Q: The starting design is an antibody Fv against the THUMP domain of a probable tRNA sulfurtransferase from Sulfurisphaera tokodaii.

Target: KGDFSKLSKVFGIASFSPADVISFSKLQDIVDFVKNKYAEKVKGKKFAIRVRRVGKHNFTSLDAAKVIGSSLYPYSSGVDLENPEIEIHVDIRQDYAYVYDKV

Starting design: VH: EVQLVESGGGLVQPGGSLRLSCAASGFKLKFYQMNWVRQAPGKGLEWVGEIEAESSGGTTHYAESVKGRFTISRDDSKNSLYLQMNSLKTEDTAVYYCARVATVFSGGLSPNQRKNPWGQGTTVTVSS VL: DIVMTQTPLSLSVTPGQPASISCKSSQSLTLTDGLIELNWVLQKPGQSPQRLIYEASNRDSGVPDRFSGSGSGTDFTLKISRVEAEDVGVYYCMQTLLPPTFGQGTKLEIK

How does it sit?

A: The heavy chain, HC, rests its CDR-H3 against the target helix bearing L62 and K66 and the loop from V79 to E82. CDR-H1 also meets that loop, and CDR-H2 reaches the strand around R50. The light chain, LC, lays CDR-L1 along the helix.

Binder residues are marked HC or LC, and unmarked ones are the target's. Numbering is sequential along each chain. All structures and outcomes here come from computational prediction, with no assay behind them.

Q: HC F31, in CDR-H1, lies against R50, L81 and E82. Say we engineer in HC F31Y. Is the prediction a gain, a loss or no real change in binding?

A: No real change. Tyrosine keeps the same three partners, suggesting that the ring does the work and the hydroxyl adds little. The starting design stays.

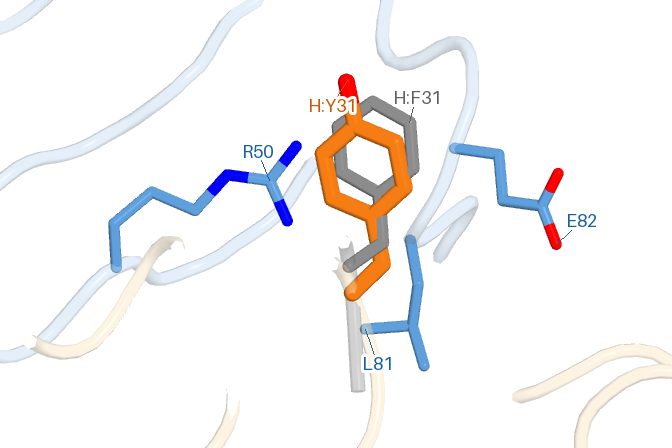
HC F31Y beside R50, L81 and E82, with the old side chain gray, the new one orange and target residues blue. Only one of the repeated predictions is pictured each time, with dashes for its possible hydrogen bonds; the discussion ignores those that don't recur across predictions.

Q: LC L35, in CDR-L1, rests on K66 and V67. Does LC L35I outperform the best design so far in predicted binding?

A: No, they perform alike, so leucine stays. Isoleucine covers the same helix residues, although HC T103 leaves K66. Either hydrophobic shape seems to fit.

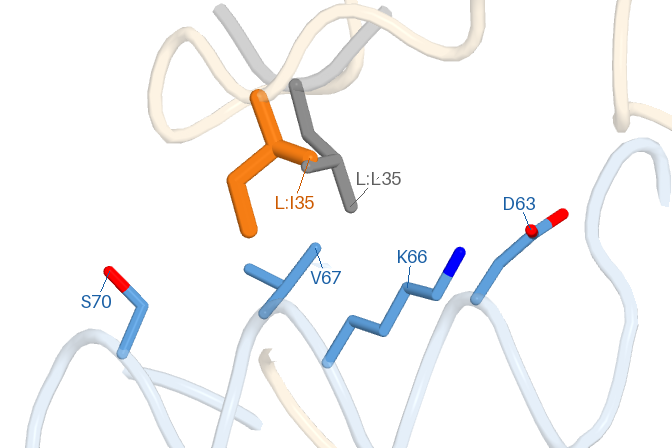
LC L35I with D63, K66, V67 and S70.

Q: This step pairs LC G34S in CDR-L1 with LC L97R in CDR-L3. The glycine has no steady contact, and the leucine grazes N58 and D63. Would predicted binding be weaker or stronger?

A: Stronger, most likely, and both swaps carry forward. The serine brushes S70 and the arginine brushes N58, while HC T103 loses K66 and LC T32 loses Q28. Positive charge near acidic D63 might help, but the contacts do not explain the gain or single out either swap.

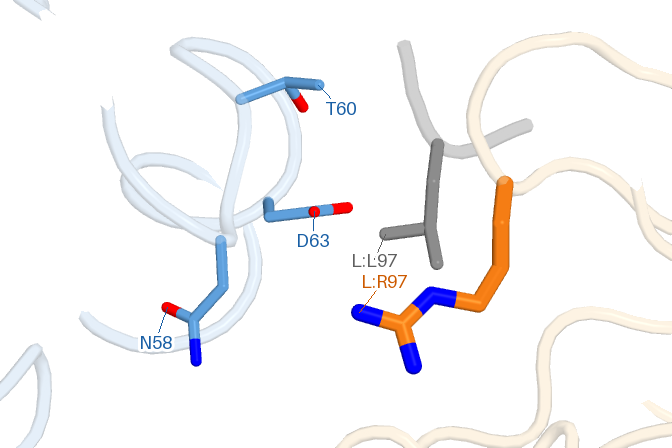
LC L97R near N58, T60 and D63.

Q: HC K28 in CDR-H1 now only grazes E82, as HC G107 in CDR-H3 does Y73. With HC K28V and HC G107I, should we expect a gain, a loss or no real change?

A: No real change, and neither is kept. Valine leans on E82 and hydrogen-bonds to it through the backbone, which needs no particular side chain. Isoleucine still only skims Y73, so its bulk probably buries little.

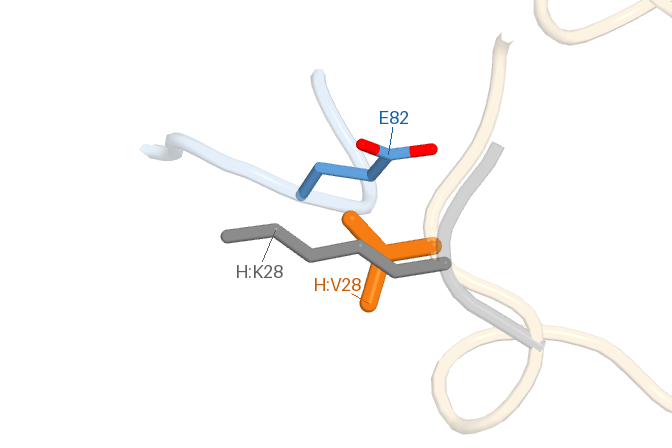
HC K28V beside E82.

Q: HC Q33 in CDR-H1 lightly touches L62, and LC L98 in CDR-L3 sits against T60. Is a variant with HC Q33I and LC L98N predicted to outperform the best design so far?

A: No, they perform alike, and both swaps are dropped. Isoleucine settles onto L62, and asparagine keeps the T60 contact. Both sites may be tolerant, or opposing effects may cancel.

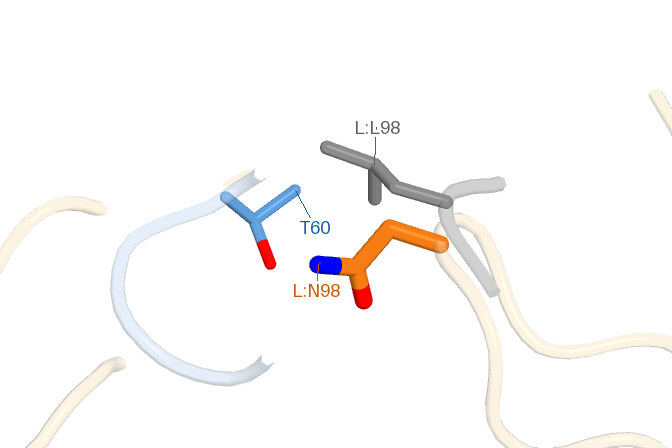
LC L98N beside T60.

Q: HC Y32, in CDR-H1, contacts L81 and E82 and hydrogen-bonds to the latter. Would HC Y32R be expected to bind weaker or stronger?

A: Probably neither; roughly equal, so tyrosine stays. Arginine keeps L81 but loses E82, forming no salt bridge despite the opposite charges. That hydrogen bond looks dispensable.

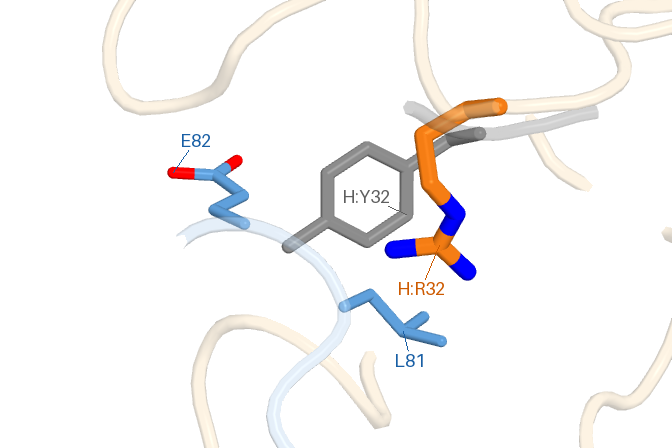
HC Y32R with L81 and E82.

Q: Say we change that same tyrosine by HC Y32M and add LC E37I in CDR-L1, where the glutamate sits near the like-charged D63. What happens to predicted binding?

A: It is a loss, so neither is kept. Methionine holds only L81, and isoleucine hardly reaches D63. LC L31 trades V67 for F59 and LC L35 gains D63, but HC Q113 loses its hydrogen bonds to D80 and the L81 backbone. That looser hold on the loop may outweigh any relief of repulsion, though neither swap can be blamed alone.

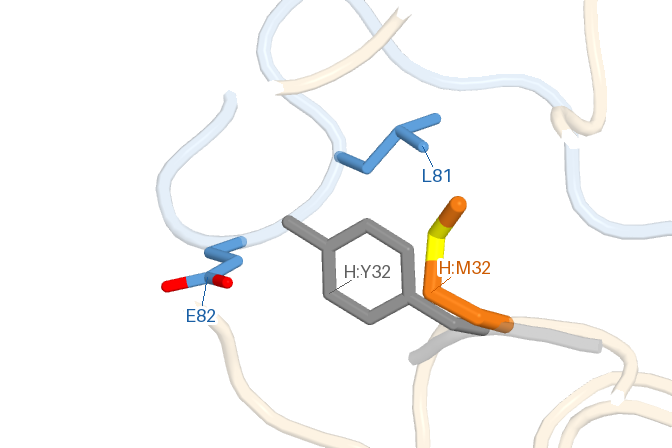
HC Y32M with L81 and E82.

Q: HC G57 in CDR-H2 grazes R52, and LC T30 in CDR-L1 has no lasting contact. Would HC G57N with LC T30N make modelled binding weaker or stronger?

A: Stronger, most likely, and both join the best design so far. HC N57 lies against R52 and hydrogen-bonds to it, LC N30 still has no steady partner, and LC L31 picks up K66. An amide oxygen is a good acceptor for arginine, making this a plausible cause, although the swaps are not tested separately.

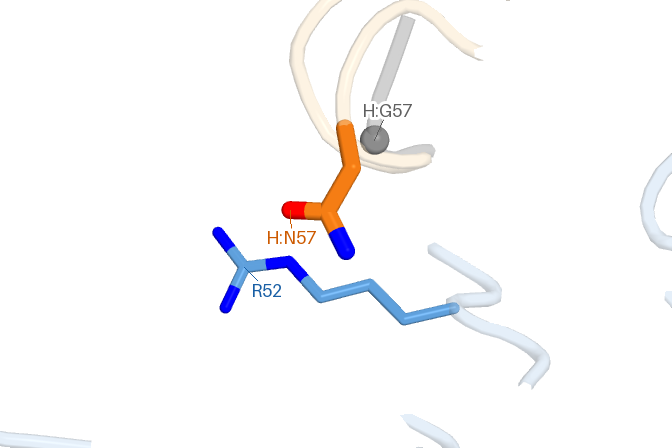
HC G57N beside R52.

Q: HC V104, in CDR-H3, presses on V79 and L81. Say we introduce HC V104G. Predicted gain, loss or no real change?

A: Gain, and it carries forward. Glycine only skims L62, K66 and L81, but HC F105 gains G69 and LC E55 forms a salt bridge with K66. LC E37 gives up its own bridge to that lysine, LC L31 leaves it too, and HC K28 loses a backbone bond to E82. Removing the branched side chain probably lets CDR-H3 settle better against the helix.

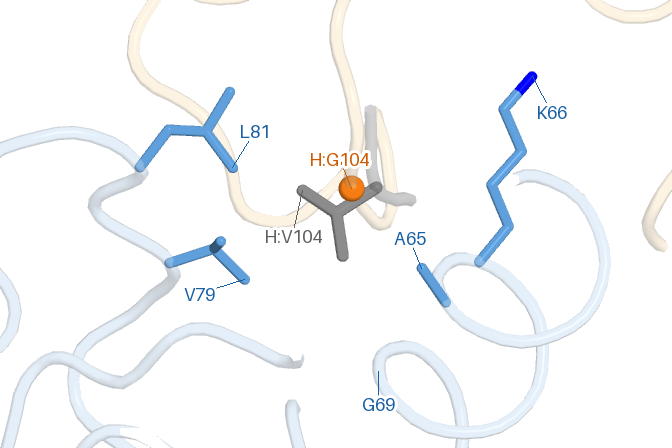
HC V104G among A65, K66, G69, V79 and L81.

Q: LC L31, in CDR-L1, rests on D63 and V67. Does LC L31R outperform the best design so far in computed binding?

A: No, they perform alike, and leucine stays. Arginine keeps both contacts, adding a salt bridge to D63 and a hydrogen bond to the N58 backbone. However, the bridge from LC E55 to K66 disappears. That loss, plus the cost of stripping water from charged groups, may cancel the benefit.

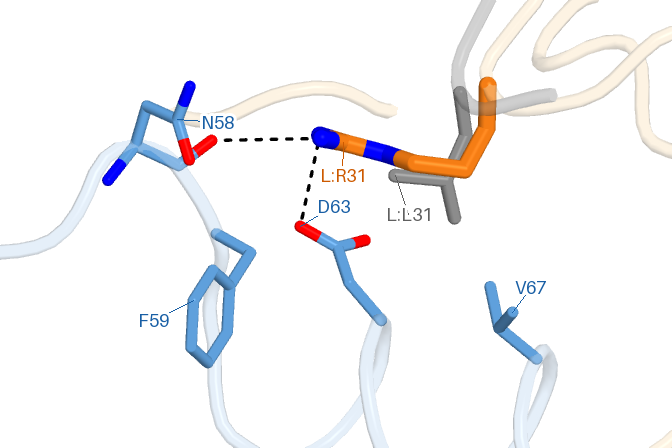
LC L31R with N58, F59, D63 and V67.

Q: HC F27 in CDR-H1 brushes E82, and HC G108 in CDR-H3 shares a backbone-to-backbone hydrogen bond with V79. Would HC F27H with HC G108V be predicted to bind weaker or stronger?

A: Much weaker, most likely, so both are dropped. Histidine still brushes E82, while valine presses on Y73 and V79 without the backbone bond. HC T103 loses L62 and LC E55 loses its bridge, though HC Q33 gains L62 and HC F105 gains K66 and V79. The valine may hold the backbones apart, but the histidine could contribute too.

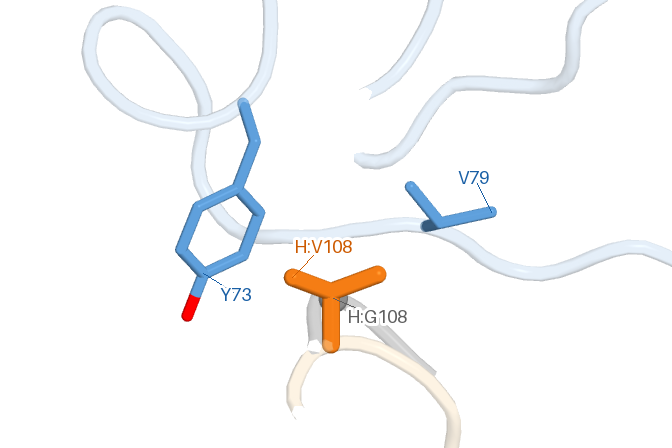
HC G108V with Y73 and V79.

Q: LC E37 still sits near the negative charge of D63. Say we make LC E37L alone. Is a gain, a loss or no real change expected?

A: No real change, so glutamate stays. Leucine just grazes D63, HC F105 gains K66, and LC L35 loses V67. The repulsion may be mild, or its removal offset by the shifted packing.

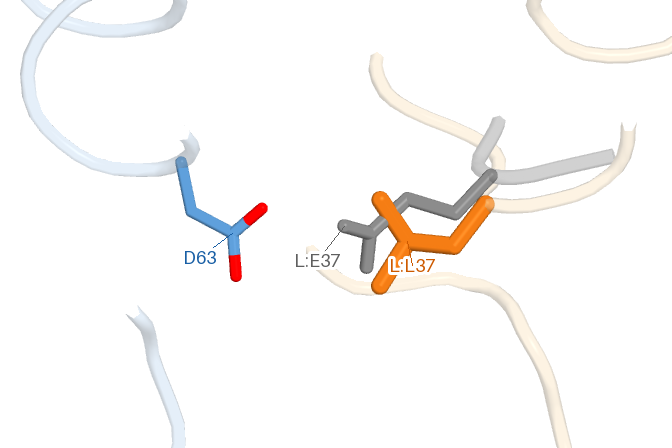
LC E37L beside D63.

Q: HC F27 brushes E82, and HC G104 skims L62, K66 and L81. Does HC F27R with HC G104D outperform the best design so far in the predictions?

A: No, it underperforms, and neither is kept. Arginine makes only slight contact with E82, and aspartate lies against L81. HC F105 and LC L31 gain K66 and LC R97 bridges to D63, but HC T103 loses L62. A carboxylate against a hydrophobic leucine is plausibly costly, though this step does not isolate it.

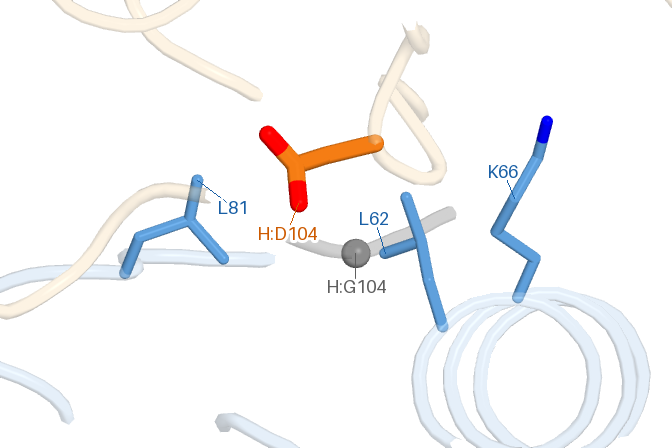
HC G104D with L62, K66 and L81.

Q: In CDR-H3, HC F105 covers G69, S70 and Y73, while HC G108 bonds to the V79 backbone. Would HC F105W with HC G108S give weaker or stronger predicted binding?

A: Weaker, most likely, and the pair is set aside. Tryptophan keeps S70 and Y73 but loses G69, and serine meets Y73 without the V79 bond. The LC E55 bridge also goes, while HC K28 regains its backbone bond to E82. Extra bulk at either site may unseat CDR-H3.

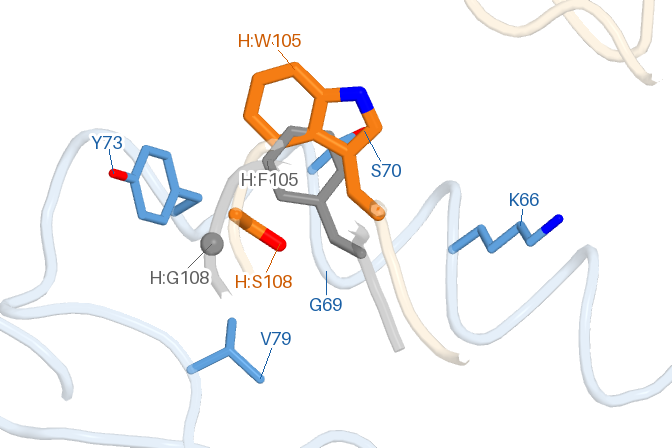
HC F105W and HC G108S with K66, G69, S70, Y73 and V79.

Q: HC E54 in CDR-H2 has no steady contact, and HC G104 only skims the helix and L81. Say we engineer in HC E54D and HC G104W. Predicted gain, loss or no real change?

A: Loss, so neither carries forward. Aspartate finds no partner, and tryptophan lodges against A65 and V79. The backbones of HC K28 and HC G107 bond to E82 and Y73 respectively, but HC T103 again loses L62. The large ring probably displaces the loop, though an effect of HC E54D cannot be excluded.

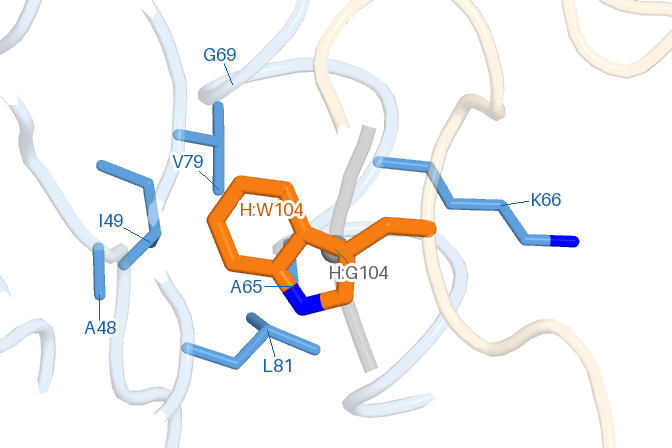
HC G104W among A48, I49, A65, K66, G69, V79 and L81.

Q: Which design ranks best overall?

A: The one carrying HC G57N, HC V104G, LC T30N, LC G34S and LC L97R. It is predicted to bind far better than the start, with a confidently modelled interface.

Its sequence: VH: EVQLVESGGGLVQPGGSLRLSCAASGFKLKFYQMNWVRQAPGKGLEWVGEIEAESSNGTTHYAESVKGRFTISRDDSKNSLYLQMNSLKTEDTAVYYCARVATGFSGGLSPNQRKNPWGQGTTVTVSS VL: DIVMTQTPLSLSVTPGQPASISCKSSQSLNLTDSLIELNWVLQKPGQSPQRLIYEASNRDSGVPDRFSGSGSGTDFTLKISRVEAEDVGVYYCMQTRLPPTFGQGTKLEIK

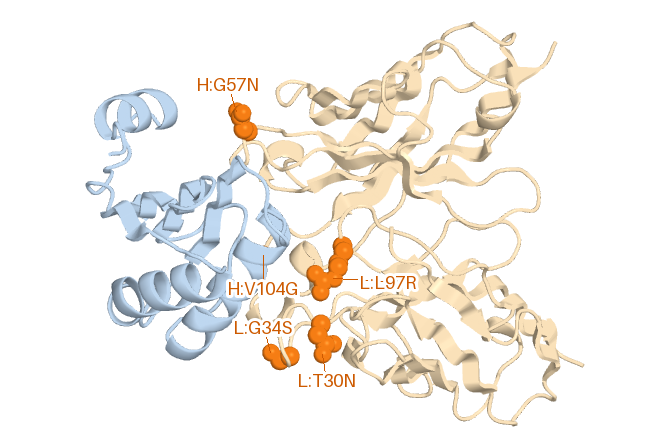
The whole final complex, with the target pale blue, the binder pale orange and side chains that differ from the start as orange spheres.

Q: What does this target want from a binder?

A: The predictions favor a CDR-H3 that fits closely against both the helix and the V79 to E82 loop. That means glycine at HC 104 and HC 108, with HC T103 on L62, HC F105 over G69, S70 and Y73, hydrophobic HC L109 on V79 and L81, and HC Q113 hydrogen-bonding to D80 and the L81 backbone.

Around that core, the favored design has an aromatic ring at HC 31, a side chain reaching L81 at HC 32, and small polar CDR-H2 residues along the strand, with HC S56 bonding to the V51 backbone. LC L31, LC T32 and LC L35 cover V67, and acidic LC E55 pairs with K66.

The predictions argue against bulk or negative charge at HC 104 and against losing the backbone bond at HC 108, though those warnings rest largely on paired swaps. An added salt bridge or a removed repulsion near D63 brings no predicted gain by itself, so each new contact needs weighing against those it displaces.